Side-chain changes in a minibinder for ketosteroid isomerase

The starting design is an 84-residue helical minibinder that lays its first two helices across the strands of ketosteroid isomerase from Pseudomonadota.

Target: MHVNKQRVAAALLLGWLLTSGEIAMAQTHDEIERRNVDAVTKAFDAWRTGAGSPFDLLTPEAPWTIVGHSAAAKRYPNRQSFIDEVIKPFNARMRERLIPQVHDVMADGEQVVIRFDAQAVAHDGKPYRNTYAWFLKMRDGKVVEATAFFDSIAFDDLWNRVAPQK

Starting binder: DPDIEAAVRESAEIMVRIVLRRGPDPSPAASLINAMVGEQFGGQFPEYGEERREPERFAEERGLGLDSPEYSHFLARVLERYLS

A model of the two together, with the target as the first chain:
Amino acid sequence: MHVNKQRVAAALLLGWLLTSGEIAMAQTHDEIERRNVDAVTKAFDAWRTGAGSPFDLLTPEAPWTIVGHSAAAKRYPNRQSFIDEVIKPFNARMRERLIPQVHDVMADGEQVVIRFDAQAVAHDGKPYRNTYAWFLKMRDGKVVEATAFFDSIAFDDLWNRVAPQK
Amino acid sequence: DPDIEAAVRESAEIMVRIVLRRGPDPSPAASLINAMVGEQFGGQFPEYGEERREPERFAEERGLGLDSPEYSHFLARVLERYLS
């Protein structure tokens, strides 16, 4: 009788300790994901309102990969190369800046996935519209690596039709 | 391009984990994984064509739309198998 009570108590205590450890790790994981989603959401809100650039989230060393088949499709090895080769020439084509509308923000560990539409007006007065998914690897509230999906046909229509203005 | 191929594979693995973690319910992840394998992003998985037949048959047999969470969850299972 006494041995059974001690064995049952020890089993319940061990089960409690294992469950508590799993809950604590899950809460830490959820907290990291929430902070990362908040950081990305804040940056996109600033982008939408004109208060900032989403690319300020990038560390200087962060590579950016544009996938698909557009003229811009490649891996850019750091923030400066991506800005110089894509963002500046893209913005130089625009009469009205690119404005995003966020549809989905998802997290998986240190990754944030954000799906959004965006539109601009090119210098020739024609609209540019695209749909995007960015896969952002987060570290300490910054983006250390990114992969971008978008409609390559819509991008190339803009890119090839409109020359950049200085 | 091996850098692009690696990035596409990694992105697909992330989306599979997100969809499977959430289960077969309506979610933003279901819409995105459909877009990744479909025409919206220019067919980023060029070799996935044969694996798409199984999920499409699953949806057809059940009267499911290709935007449904049940289809998207099944597609994520098939894609997980393709990526492994």

Helix 1 runs from the target's Val67 past Phe135 to Met106 and Asp108, while helix 2 covers the target's Arg115, Ala133 and Phe149. All structures and binding outcomes here are computed, not measured. Each mutant is compared with the parent, the best design up to that point.

1. Q: Is it correct to say that D1E/I4H/S31D outperforms the parent? A: No, it is predicted to bind less well. Binder Ile4 rests against the target's Val67, Ala73 and Lys74. His4 gives up Lys74 and hydrogen-bonds to the target backbone at Ile66 and Gly68, while binder Glu1 and Asp31 make no lasting contact. The binder shifts, losing packing on target Thr65 and Thr131, which may outweigh the new bonds.

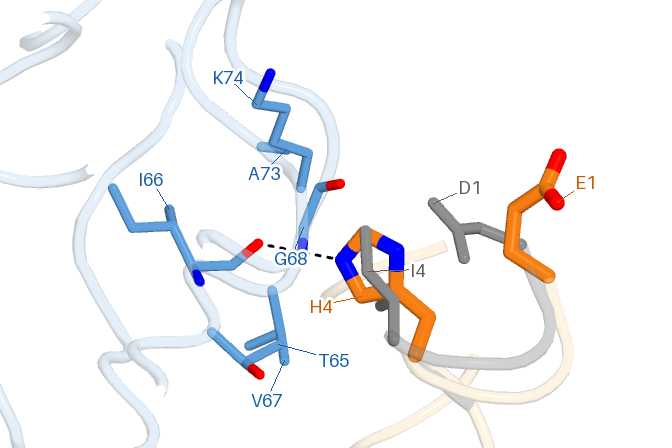
I4H/D1E near target Thr65 to Gly68, Ala73 and Lys74, with old side chains gray, new ones orange and target residues blue. In every panel, a dashed line is a polar contact in that particular model; some don't hold up in repeat predictions, and the text doesn't count them.

2. Q: How does I4Y/S11Q/P28I look for binding? A: Poor; predicted binding deteriorates sharply. Binder Tyr4 trades the target's Ala73 and Lys74 for Thr65 and a backbone hydrogen bond at Gly68. Binder Gln11 keeps target Phe135 but loses Phe149, and Ile28 only grazes target Met106, whereas proline lay against Asp104. No single change can be blamed.

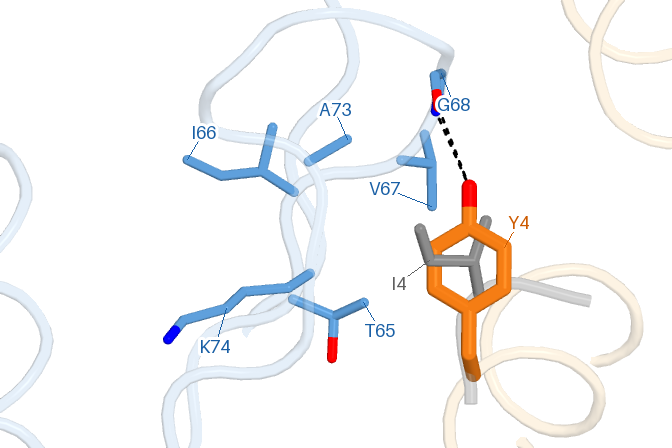
I4Y beside target Thr65, Val67, Gly68, Ala73 and Lys74.

3. Q: Suppose A7I/I18L were present. Would this be a poorer binder? A: Yes, a much poorer one in the prediction. Both helix 1 positions keep their partners and add one, Ile7 reaching target Thr147 and Leu18 target Val113. Packing on target Ala73 and Thr131 is lost elsewhere, but the contacts do not explain so large a drop.

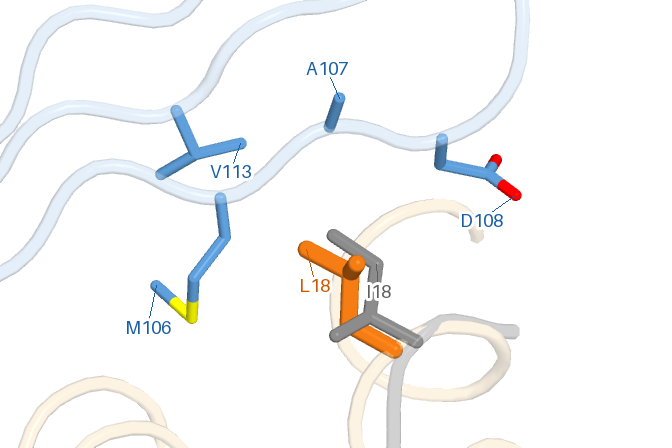
I18L with target Met106, Ala107, Asp108 and Val113.

4. Q: Does V8I/F41W hurt or help binding? A: Neither, as modelled, so the parent stays. Binder Ile8 keeps target Val67 but leaves Phe149. Binder Trp41 loses the phenylalanine's hold on target Thr131, Ala133, Phe149 and Phe150. New packing by binder Ala29 and Ile33, earlier in helix 2, may compensate.

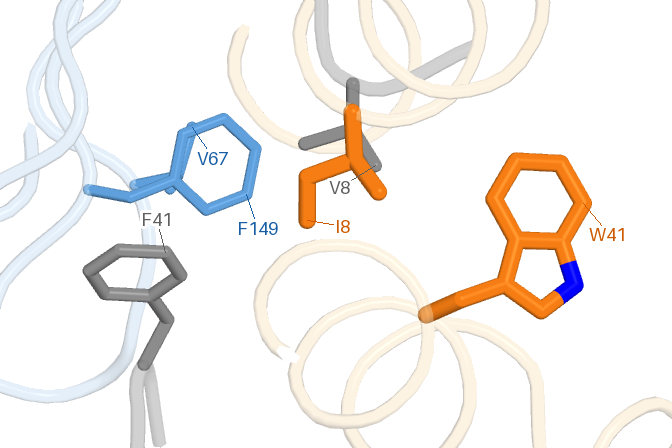
F41W/V8I with target Val67 and Phe149, the old binder overlaid on the new pose.

5. Q: Is E5A worth making? A: Probably, yes. A gain in binding is predicted, and this mutant becomes the parent. Neither glutamate nor alanine at this helix 1 position steadily touches the target, so the effect seems indirect, perhaps through alanine's preference for helices. The binder resettles, bringing its Ser27 and Ala29 onto target Asp104, while its Arg21 loses a salt bridge to target Glu33.

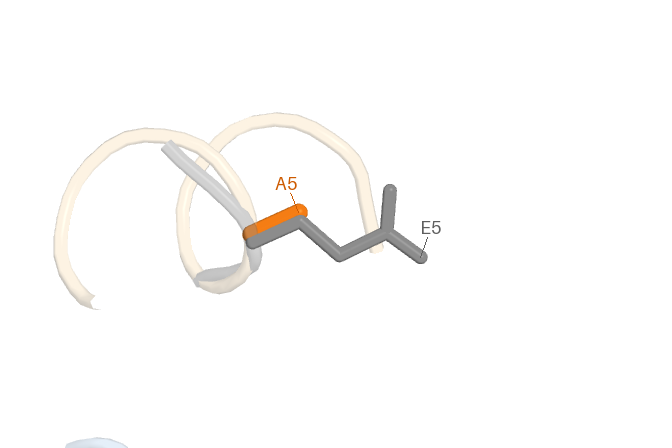
E5A, with no target residue near enough to draw.

6. Q: Is it correct to say that I4Q/M15V outperforms the parent? A: No, it is predicted to underperform badly. Binder Gln4 keeps target Val67 and bonds to the Gly68 backbone, but leaves Ala73 and Lys74. Binder Val15 still meets target Phe135, as methionine did. The pose moves and the new contacts with target Asp104 vanish. Lost nonpolar packing may contribute, though the two changes cannot be separated.

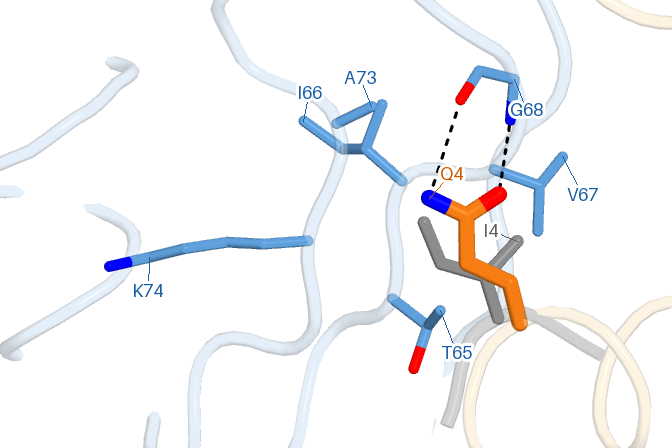
I4Q near target Val67, Gly68, Ala73 and Lys74.

7. Q: How does D3Y/M36H/Q40Y look for binding? A: Poor; computed binding deteriorates. Binder Tyr3 lies on target Arg75, as aspartate did. In helix 2, His36 keeps target Phe149 but swaps Thr131 and Ala133 for Val67 as the binder shifts. Binder Tyr40 loses glutamine's packing on target Val67 and Phe149 and its hydrogen bond to the Gly68 backbone, a plausible part of the cost.

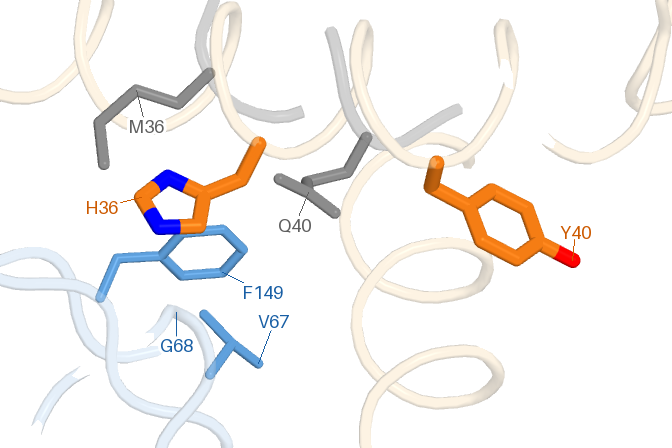
M36H/Q40Y with target Val67, Gly68 and Phe149, the old binder overlaid on the new pose.

8. Q: Suppose S11F/L32D were present. Would this be a poorer binder? A: Yes, it is expected to be far poorer. Binder Phe11 adds target Thr147 to serine's partners, Phe135 and Phe149, while binder Asp32 loses leucine's contact with target Arg115 and forms no salt bridge in its place. Either crowding by the ring or the lost packing could be responsible.

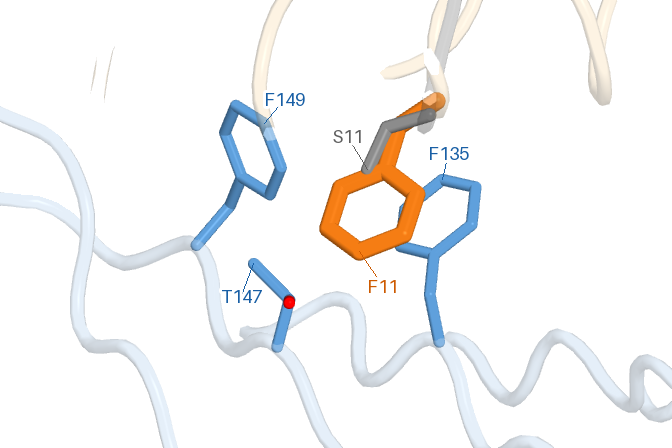
S11F among target Phe135, Thr147 and Phe149.

9. Q: Does I33A hurt or help binding? A: It hurts predicted binding greatly. In this parent, Ile33 on helix 2 covers the target's Val113, Arg115, Ala133 and Phe135. Alanine holds none of them, and the binder moves, losing contacts with target Asp104. This particular parent appears to rely on the larger side chain to seat helix 2.

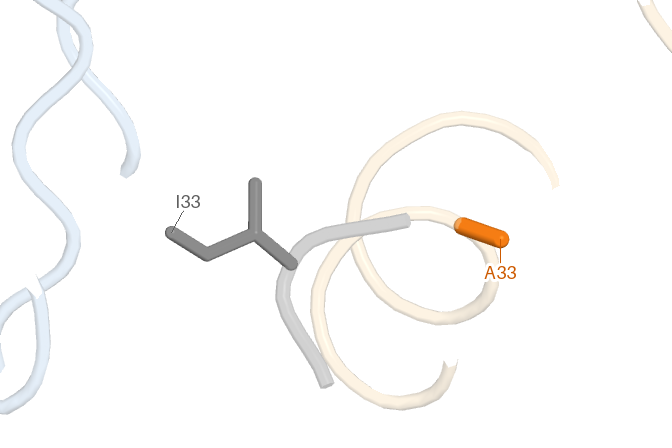
I33A, the old binder overlaid on the new pose, with no target residue in drawing range.

10. Q: Is V37L worth making? A: Probably not; binding is predicted to fall. Binder Val37 in helix 2 sits against target Phe135 and Phe149, whereas leucine makes no lasting contact. Binder Phe41 picks up Phe149, but the compact valine seems to fit these rings better than the longer leucine.

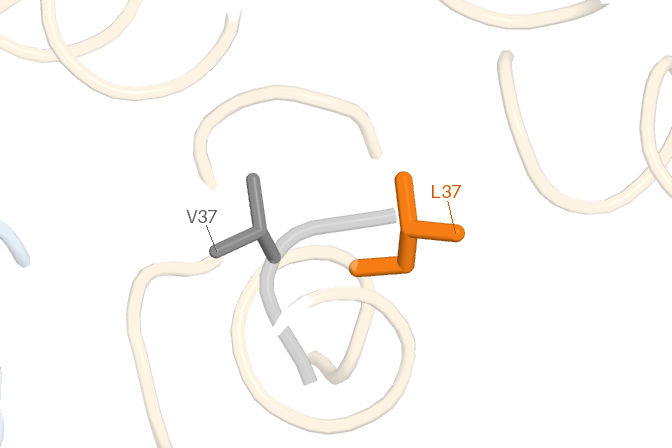
V37L, the old binder overlaid on the new pose, with no target residue close enough to show.

11. Q: Is it correct to say that G42F/G43A outperforms the parent? A: Yes, it is predicted to bind far better, and it becomes the parent. Neither position steadily touches the target before or after, so contacts do not explain the gain. Replacing two flexible glycines may stiffen helix 2, though neither change can be credited alone.

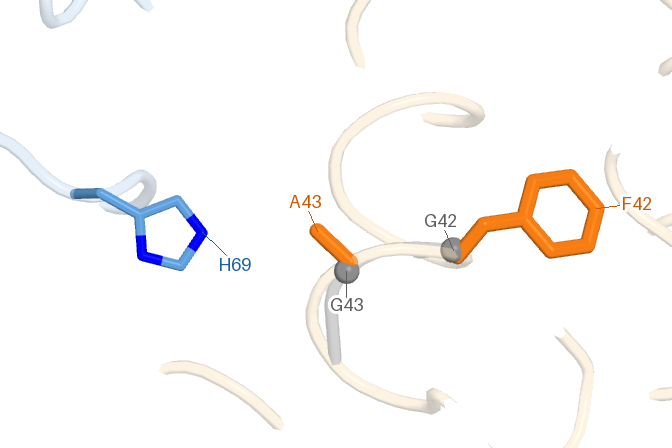
G42F/G43A near target His69.

12. Q: How does I4M look for binding? A: Unremarkable; predicted binding is about unchanged, and the parent stays. Binder Met4 keeps target Val67 and Ala73 and exchanges Lys74 for Gly68. A flexible nonpolar chain seems an adequate substitute for isoleucine against this loop.

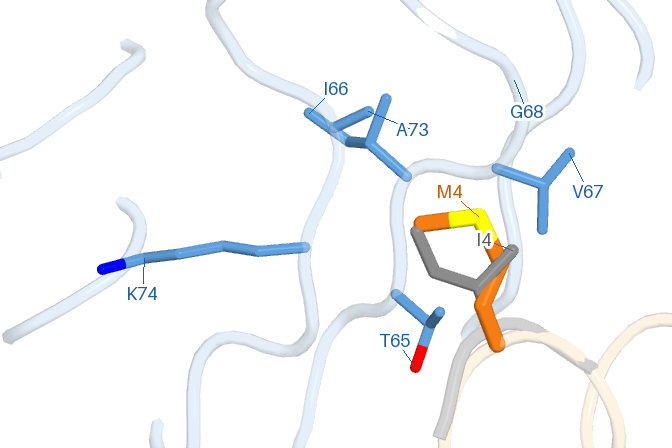
I4M beside target Val67, Gly68, Ala73 and Lys74.

13. Q: Suppose I4F were present. Would this be a poorer binder? A: Yes, a poorer one as modelled. Binder Phe4 keeps all of isoleucine's partners and adds target Thr65 and Ile66, while binder Ala7 loses Thr65. The rigid ring may be too bulky here, even though it touches more of the target.

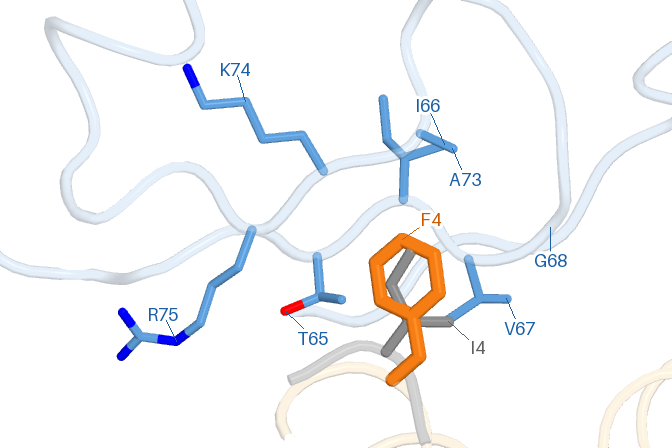
I4F with target Thr65 to Gly68 and Ala73 to Arg75.

14. Q: Does I33A/P55V/Y82I hurt or help binding? A: It helps predicted binding, and this mutant becomes the parent. Binder Ala33 keeps only target Arg115, giving up Met106, Val113, Ala133 and Phe135, while binder Met15 and Ile18 take up Val113. Binder positions 55 and 82, in helices 3 and 4, have no steady target contact either way. Since I33A alone was costly in mutant 9, these companion changes or the replaced glycines may make alanine tolerable.

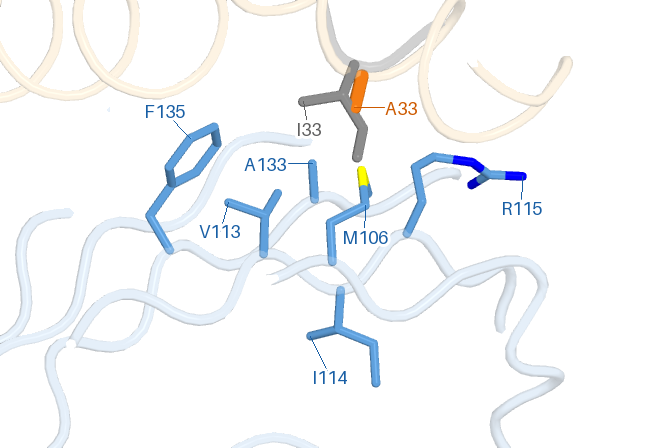
I33A facing target Met106, Val113, Arg115, Ala133 and Phe135.

15. Q: Is E10Q/I14K/I18M worth making? A: Not for binding; no real change is expected, and the parent stays. Binder Gln10 removes a negative charge near target Glu145. Binder Lys14 leaves target Asp108 but forms a salt bridge with Glu145 and a hydrogen bond with Gln111, and Met18 adds target Ala107. These gains may be offset as binder Met15 loses target Val113 and Phe135.

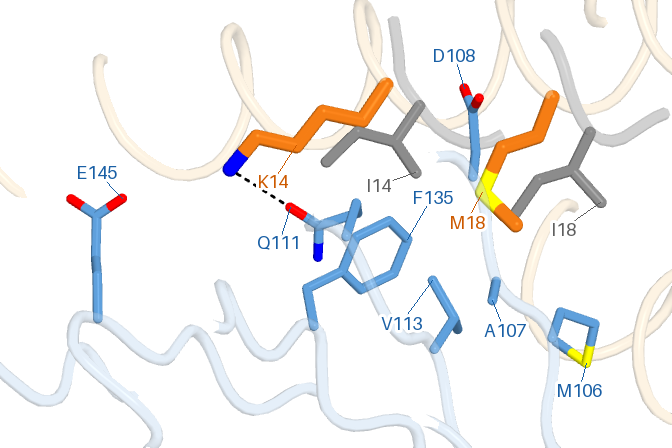
I14K/I18M with target Met106, Asp108, Gln111, Val113, Phe135 and Glu145.

16. Q: Is it correct to say that I4V/I14T outperforms the parent? A: No, predicted performance is on par, and the parent is kept. Binder Val4 retains target Val67 and Lys74 but not Ala73. Binder Thr14 keeps isoleucine's contacts with target Asp108, Gln111 and Phe135. Smaller branched side chains apparently preserve enough of the packing.

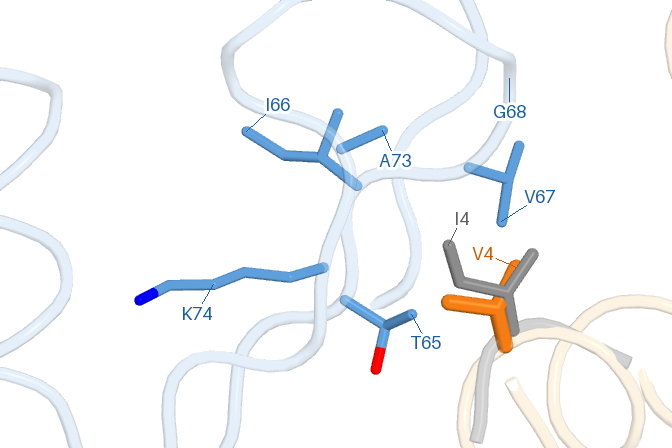
I4V near target Val67, Ala73 and Lys74.

17. Q: Is G49R worth making? A: Not for binding, which is expected to stay about the same, so it is not carried forward. Neither residue at this helix 3 position steadily touches the target, and the contacts gained and lost elsewhere seem to balance.

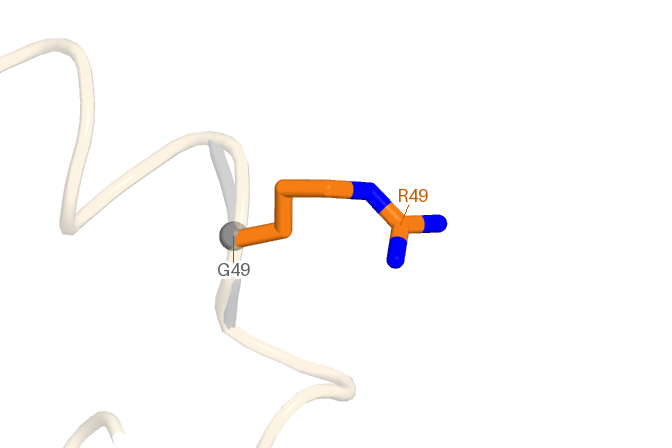
G49R, with no target residue near enough to draw.

The best design is mutant 14, which carries E5A/I33A/G42F/G43A/P55V/Y82I. It is predicted to bind far better than the start, and its interface is modelled with confidence.

Final binder: DPDIAAAVRESAEIMVRIVLRRGPDPSPAASLANAMVGEQFFAQFPEYGEERREVERFAEERGLGLDSPEYSHFLARVLERILS

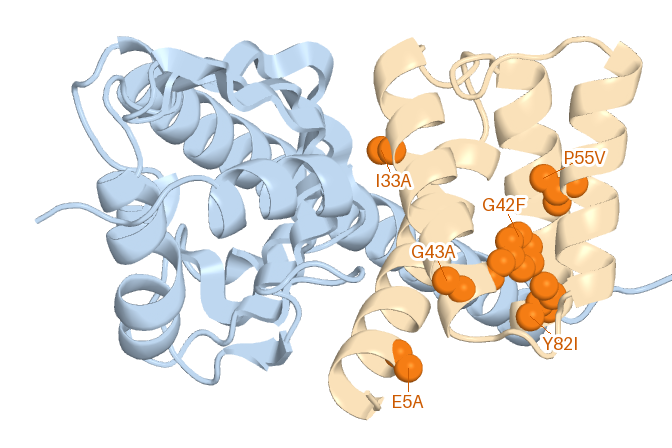
The final complex, with the target pale blue, the binder pale orange and side chains that differ from the start as orange spheres.

The predictions favor a largely nonpolar face over the target's strands. On binder helix 1, that means a medium-sized, nonaromatic hydrophobic residue at position 4 against target Val67, small Ala7 and Ser11 beside Val8, and Met15 and Ile18 covering target Phe135, Val113 and Met106. Binder Arg17 pairs with target Asp108, while position 14 appears tolerant. On helix 2, they favor Leu32 against target Arg115, Met36 and compact Val37 around target Phe149, and Gln40 bonding to the target's Gly68 backbone. Whether binder position 33 needs bulk depends on the rest of the design.

The predictions argue against phenylalanine at binder position 4 and leucine at 37. Less certainly, since these came with other changes, they disfavor polar residues at 4, larger ones at 7 and 11, aspartate at 32, and rings at 36 and 40. Extra contacts alone do not ensure better predicted binding, and every improved mutant includes changes outside the contact surface, such as alanine at 5 or the replacement of glycines in helix 2.